Mutations in a minibinder designed against the Thoeris ThsB TIR-like domain

The starting design is a 79-residue minibinder that lays β-strands and loops against a largely helical face of its target, a Thoeris ThsB TIR-like domain-containing protein from Bacteroidota. All structures and changes in binding described here are computed, not measured.

Target: MARKTFFSFHYGNDVWRANIVRNSWVTQDRQAAGFVDAADFEEVKKGGDAAIKKWIREQLNGTSVTIVLIGSETNTRDYIKYELQQSYEKGNGLLGIYIHQVKDKDGKTSIKGSNQFGVIGKDSAGKDVYFSTDYPCYDWINDNGYANLGSWIEAAAKKAGR

Starting design: NDDNLRDVKVIIDAKDVDEVQVAAEGIQVDVDKDDIKLSKDKVEIDVEVELDTVYVVIMYHKNKDGYLKITSQPFKVVN

Predicted complex (target, then binder):
Amino acid sequence: MARKTFFSFHYGNDVWRANIVRNSWVTQDRQAAGFVDAADFEEVKKGGDAAIKKWIREQLNGTSVTIVLIGSETNTRDYIKYELQQSYEKGNGLLGIYIHQVKDKDGKTSIKGSNQFGVIGKDSAGKDVYFSTDYPCYDWINDNGYANLGSWIEAAAKKAGR
Amino acid sequence: NDDNLRDVKVIIDAKDVDEVQVAAEGIQVDVDKDDIKLSKDKVEIDVEVELDTVYVVIMYHKNKDGYLKITSQPFKVVN
């Protein structure tokens, strides 16, 4: 059974890096969700906050894993926390991938960003859950993401009971 | 004398493409801008590729409002 995966990333800074990762997933006969280009995002933005949140929930529908692609400014991106909170609430597997070493269209790498996204939910004991402490973050380049992305996604799904 | 390498011309029917990226198995391939030709209806890329390696051409289109739309074309060269 193929896993549909939601990709969360900073569109303005990291679209070229994110597309290298995302296309690695889809070229292996796998499915992805999330914003795919600026035209789709700008159309959704015209509907305001409620429309954006509705779009995120719809994009998460049918997914079992959420991946945060972490560039230099990903932790400041609007709606990143909402995406993680909704992913946690629906029981998705969660993981991060640092993409700062992936070259952009001009051949440039970036600076490693933060995996600090704040509280994303509460566990069964009522304790705060943090992305940064409770979930793994891999590096696309250092950890051979192309070869290992499938096993990272499976491990995240298994941890979430999926 | 690397028997694994091929110089190829990749030709993709695509309209109004403004920029392209090439990646091999999740790693960007540096392609000289002089080796990329973007025509009204076509993308042409001269690139040295490794046999049996999956490549993807990621194409960026600017719509009439100035926003990017992204499409992609995977390929693999076999012996």

Binder Gln21, Val56, Ile58, Tyr60, Ile70 and Pro74 cover a helical stretch of the target that includes Trp16, Asn19, Ile20, Asn23 and Thr27. Binder Glu19 and Asp30 form salt bridges with target Lys105 and Lys103, respectively, while the binder's Glu25 and Gly26 meet the target's Tyr146 and Trp140. This design is the first baseline. Every mutation is in the binder, and each variant is built on and compared with the baseline, the best design so far.

E19M leaves predicted affinity about the same and is not kept. The salt bridge to target Lys105 gives way to methionine contacts with that lysine and with target Trp16, so nonpolar packing may make up for the lost charge pair.

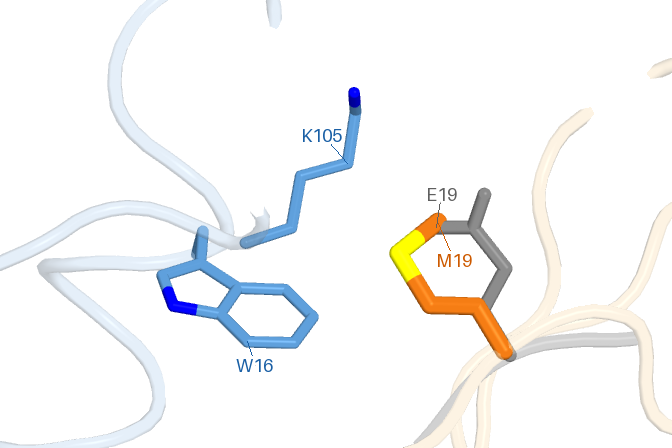
E19M beside target Trp16 and Lys105, with the old side chain in gray, the new one in orange and target residues in blue. Only one of the repeated predictions is pictured each time, with dashes for its possible hydrogen bonds; the text follows the consensus of the predictions, so the two can differ.

N63Q with I70V gives a predicted loss. Binder Asn63 has no persistent contact, whereas Ile70 rests against target Asn19 and Asp37. Valine may fill that space less well, but the variant cannot be placed reliably, and neither mutation can be singled out.

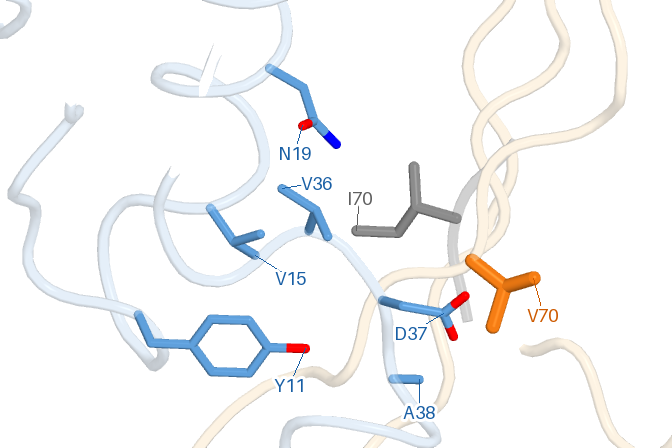
I70V with nearby target residues, including Val15, Asn19 and Asp37.

With E19L, I58V and K69P, predicted affinity holds steady, and the baseline stays. Leucine, like methionine, trades the salt bridge for packing with target Trp16 and Lys105. Binder Val58 only grazes target Asn23, where isoleucine meets both Asn19 and Asn23. Position 69 shifts from a faint contact with target Asp37 to equally faint ones with Tyr11, Val15 and Asn19.

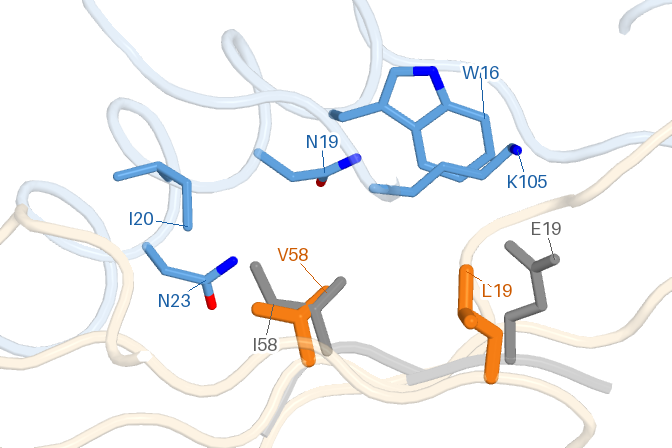
E19L and I58V with target Trp16, Asn19, Ile20, Asn23 and Lys105.

Predicted affinity falls with E25D, G26P and D30E. The original residues respectively touch target Tyr146, form a backbone hydrogen bond to Trp140 and pair with Lys103. Proline lacks glycine's flexibility and amide hydrogen and could distort this loop, though the variant's placement is too uncertain to tell.

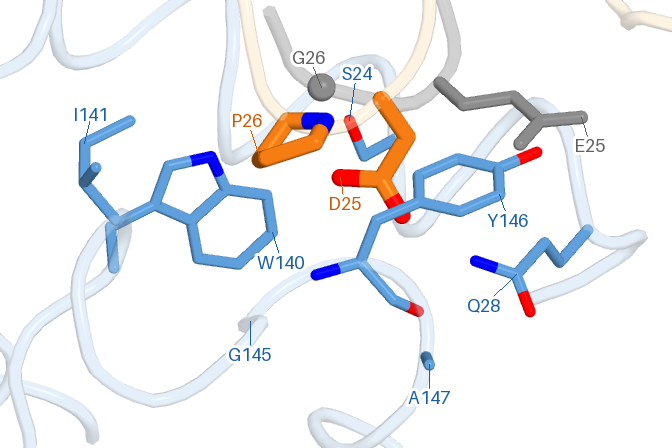
E25D and G26P, laid onto the earlier design's pose, near target Trp140, Ile141 and Tyr146.

E19D with E25H also brings a predicted loss. Aspartate may be too short to reach target Lys105 as glutamate does, and histidine alters the side chain facing target Tyr146. No dependable binding arrangement emerges to distinguish these possibilities.

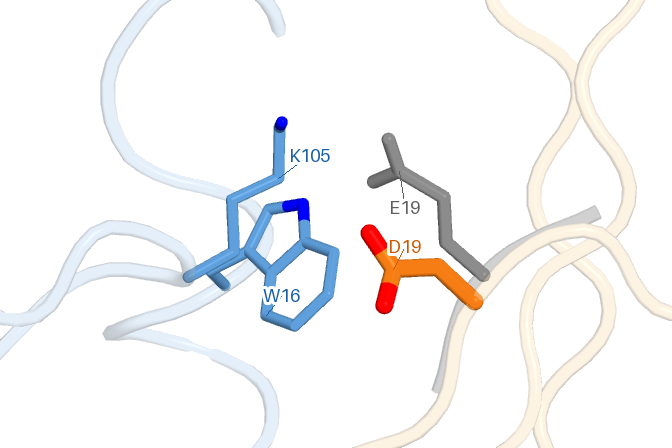
E19D beside target Trp16 and Lys105.

E25K produces a large predicted gain and becomes the baseline. Lysine lies against target Tyr146, as glutamate does. Elsewhere, binder Asp65 gains a salt bridge with target Lys46, and binder Asp30 loses its bridge with target Lys103. A long, positively charged side chain may suit the aromatic ring better than an acidic one, but the contacts alone do not explain the size of the gain.

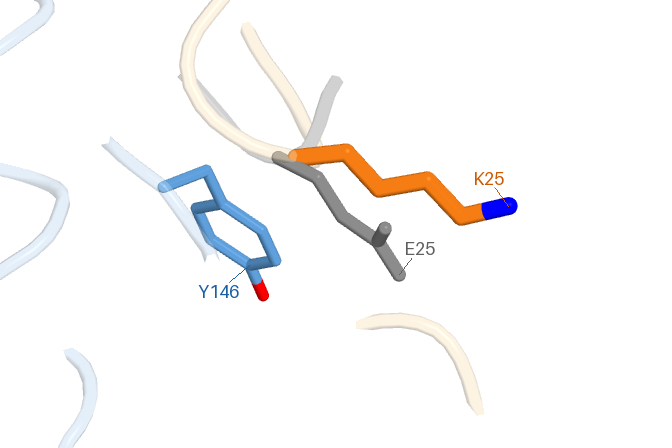
E25K beside target Tyr146.

Predicted affinity rises with Q21M, M59Q and L68S, and all three are carried forward. In the preceding baseline, binder Gln21 contacts only target Trp16; the flexible, nonpolar methionine also reaches Ile20, Asp104 and Lys105. Position 59 stays out of steady contact, and binder Ser68 keeps the backbone hydrogen bond with target Ala39 while giving up leucine's contact with Val15. Binder Ala23 now meets target Ile20, and binder Gln28 exchanges a hydrogen bond to target Asp104 for packing with Lys103. Methionine's reach is a plausible cause, though it is not tested alone.

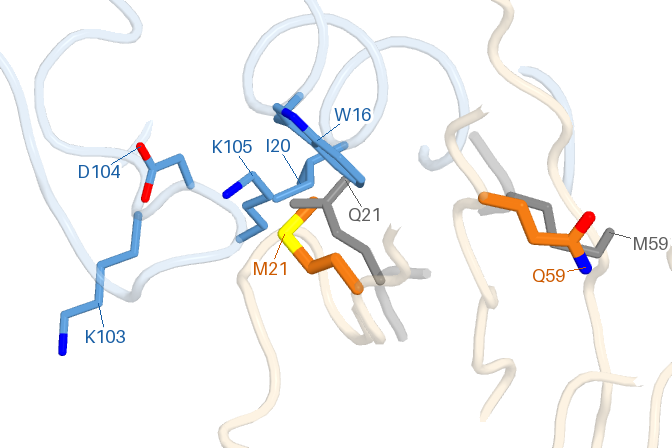
Q21M and M59Q, with target Trp16, Ile20, Lys103, Asp104 and Lys105.

K25L with Y60W causes a large predicted loss. The new residues keep the same target partners, Tyr146 and Trp16, but binder Asp65, Tyr67 and Ile70 lose contacts with target Lys46, Glu42 and Val15, respectively. Either the missing charge or the bulkier ring could be shifting the binder.

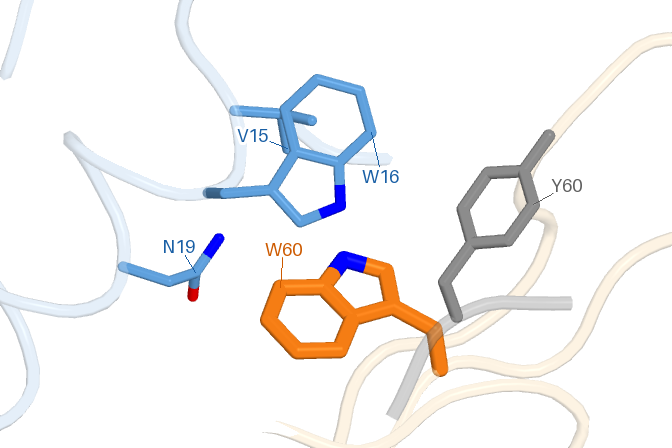
Y60W with target Val15, Trp16 and Asn19.

For V20Y with I58V, predicted affinity falls. Binder position 20 remains marginal, with tyrosine just brushing target Trp16. In this baseline, Ile58 nestles among target Trp16, Asn19 and Ile20, whereas valine only skims Asn19 and Asn23. Binder Glu19 loses its salt bridge and Met21 its contacts with target Asp104 and Lys105, suggesting a looser fit.

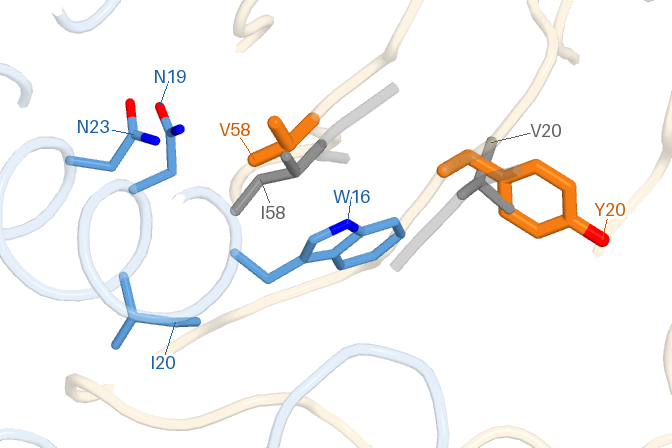
I58V and V20Y with target Trp16, Asn19, Ile20 and Asn23.

A23R, K25Y and I58F together lower predicted affinity sharply. Binder Ala23 and Ile58 both adjoin target Ile20, so larger side chains may crowd that site, while tyrosine removes the charge facing target Tyr146. The model cannot settle on a placement, leaving the cause unresolved.

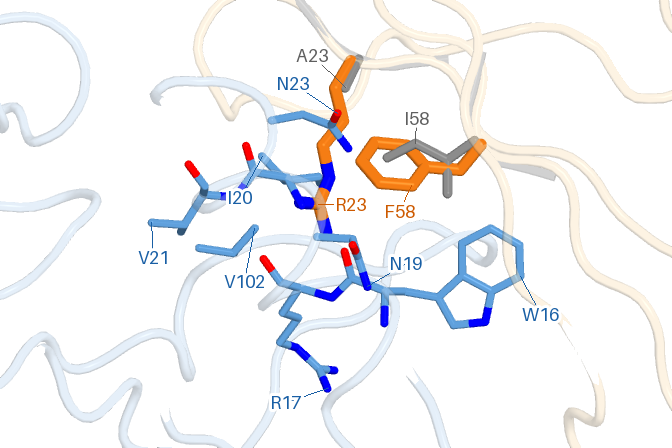
A23R and I58F, laid onto the earlier design's pose, with target residues including Trp16, Asn19 and Ile20.

P74I yields a predicted loss. Isoleucine sits more fully against target Thr27 than proline does, and binder Tyr67 gains a backbone hydrogen bond to target Tyr11. However, the salt bridges from binder Glu19 and Asp65 to target Lys105 and Lys46 both disappear. A closer local fit seems to come at the expense of distant contacts.

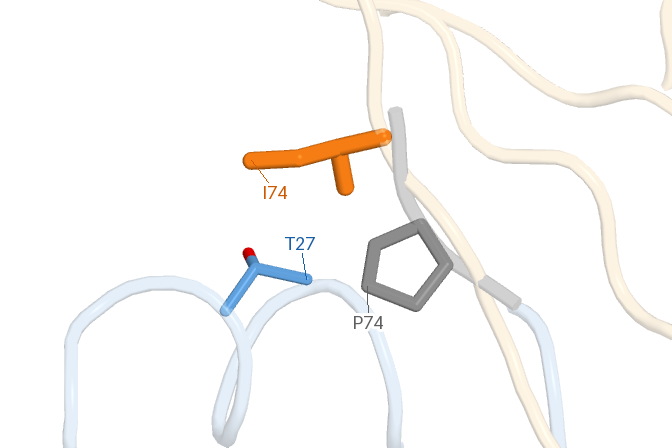
P74I beside target Thr27.

Predicted affinity drops steeply with M21S and A23I. Serine retains only target Trp16, giving up methionine's reach to Ile20, Asp104 and Lys105, and binder Gln28 slips off target Lys103. Isoleucine touches target Ile20 just as alanine does. The lost packing points to position 21, although crowding at 23 could contribute.

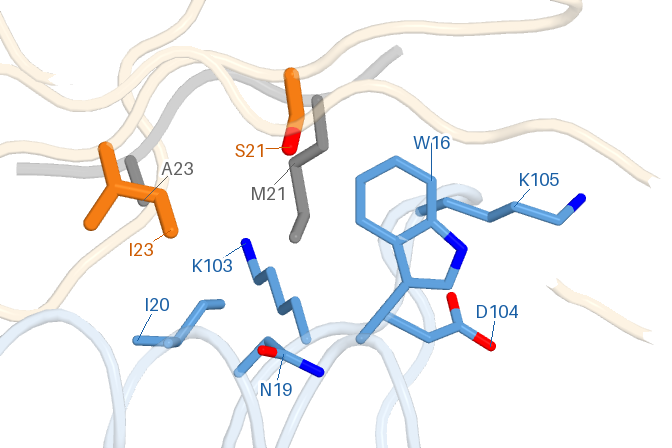
M21S and A23I with target residues including Trp16, Ile20 and Lys103 to Lys105.

Q28M with H61Q gives a predicted gain, and this variant becomes the baseline. Methionine keeps glutamine's contact with target Lys103 and adds Gly107, perhaps because a nonpolar chain lies well along lysine's hydrocarbon stem. Position 61 has no steady contact before or after, but an indirect effect cannot be excluded.

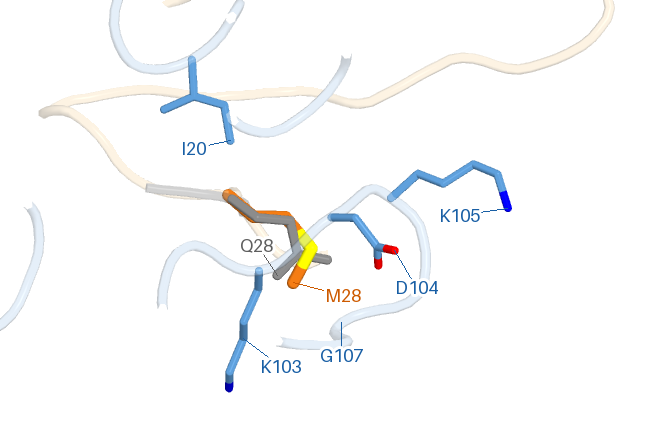
Q28M with target residues including Lys103, Asp104, Lys105 and Gly107.

A23S makes no appreciable difference to predicted affinity, so alanine stays. Both small residues contact target Ile20, and the added hydroxyl appears to be tolerated without benefit.

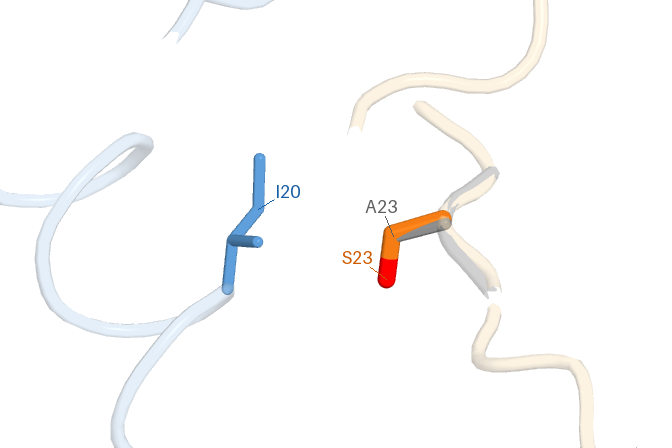
A23S beside target Ile20.

I58V on its own causes a large predicted loss. Removing one methyl group replaces packing against target Trp16, Asn19 and Ile20 with glancing contacts at Asn19 and Asn23. Binder Met21, Ala23 and Met28 also lose target Asp104, Ile20 and Lys103, respectively. Isoleucine thus appears to support the surrounding interface. The earlier neutral variant containing I58V had other mutations and a baseline in which Ile58 sat differently, so the effect probably depends on context.

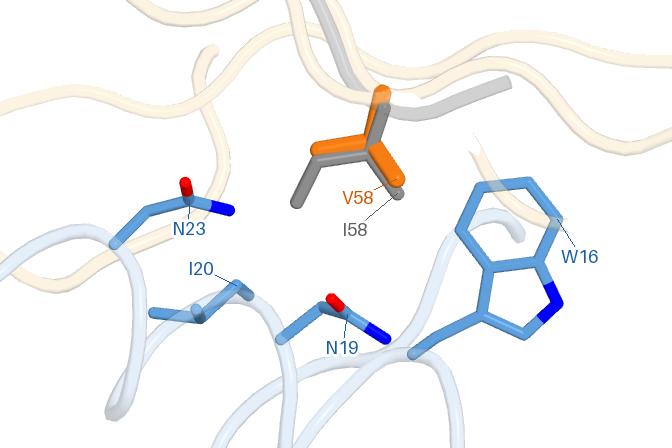
I58V with target Trp16, Asn19, Ile20 and Asn23.

With K25S, V54F and K69A, predicted affinity falls a long way. Serine still touches target Tyr146, but phenylalanine loses valine's contact with target Thr27, and alanine swaps lysine's packing against target Ala39 for faint contacts with Val15, Asn19 and Asp37. Binder Met28 leaves the target loop, and binder Asp65 approaches the like-charged target Glu42. The binder seems to shift, with no single mutation clearly responsible.

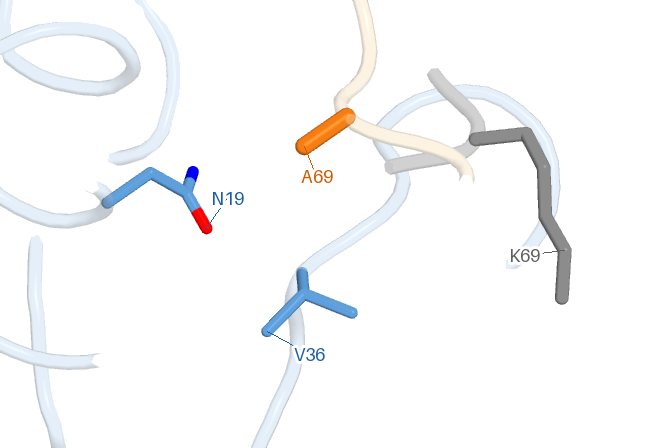
K69A near target Asn19 and Val36, with the old binder laid onto the new pose.

Y67I results in a predicted loss. Isoleucine keeps tyrosine's contacts with target Ala38, Ala39 and Glu42, though it may cover them less well than a flat ring. Binder Glu19 also comes close to the like-charged target Asp106, a possible source of repulsion.

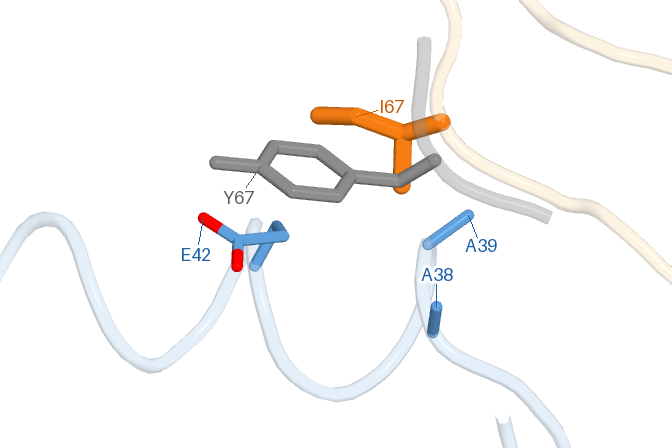
Y67I with target Ala38, Ala39 and Glu42.

The best design overall carries Q21M, E25K, Q28M, M59Q, H61Q and L68S. Its interface is modelled with confidence, and its predicted affinity is far above that of the starting design.

Final design: NDDNLRDVKVIIDAKDVDEVMVAAKGIMVDVDKDDIKLSKDKVEIDVEVELDTVYVVIQYQKNKDGYSKITSQPFKVVN

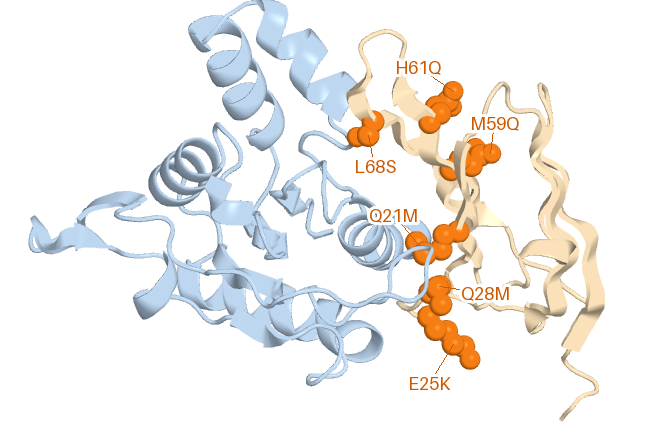
The final complex, with the target in pale blue, the binder in pale orange and side chains that differ from the start as orange spheres.

The predictions favor closely fitted nonpolar packing around target Trp16 and Ile20, supplied by binder Ile58, Met21 and Tyr60, with a small alanine or serine at 23. Methionines at 21 and 28 extend this surface to the target loop from Lys103 to Gly107, although each arrives with other mutations. Lysine at 25, facing target Tyr146, gives the clearest single predicted gain, and position 19 accepts either a glutamate that pairs with target Lys105 or a methionine that lies along it. Tyrosine is preferred to isoleucine at 67, and proline to isoleucine at 74. The favored design also retains hydrogen bonds from binder Gly26 to target Trp140, Ser68 to target Ala38 and Ala39, Ile70 to target Asp37, and Ser72 to target Asn23.

The predictions argue most directly against shortening Ile58 in this interface. On evidence from combined mutations only, they also disfavor shrinking Met21, replacing Lys25, putting proline at 26, or adding bulk at 23, 54, 58 or 60.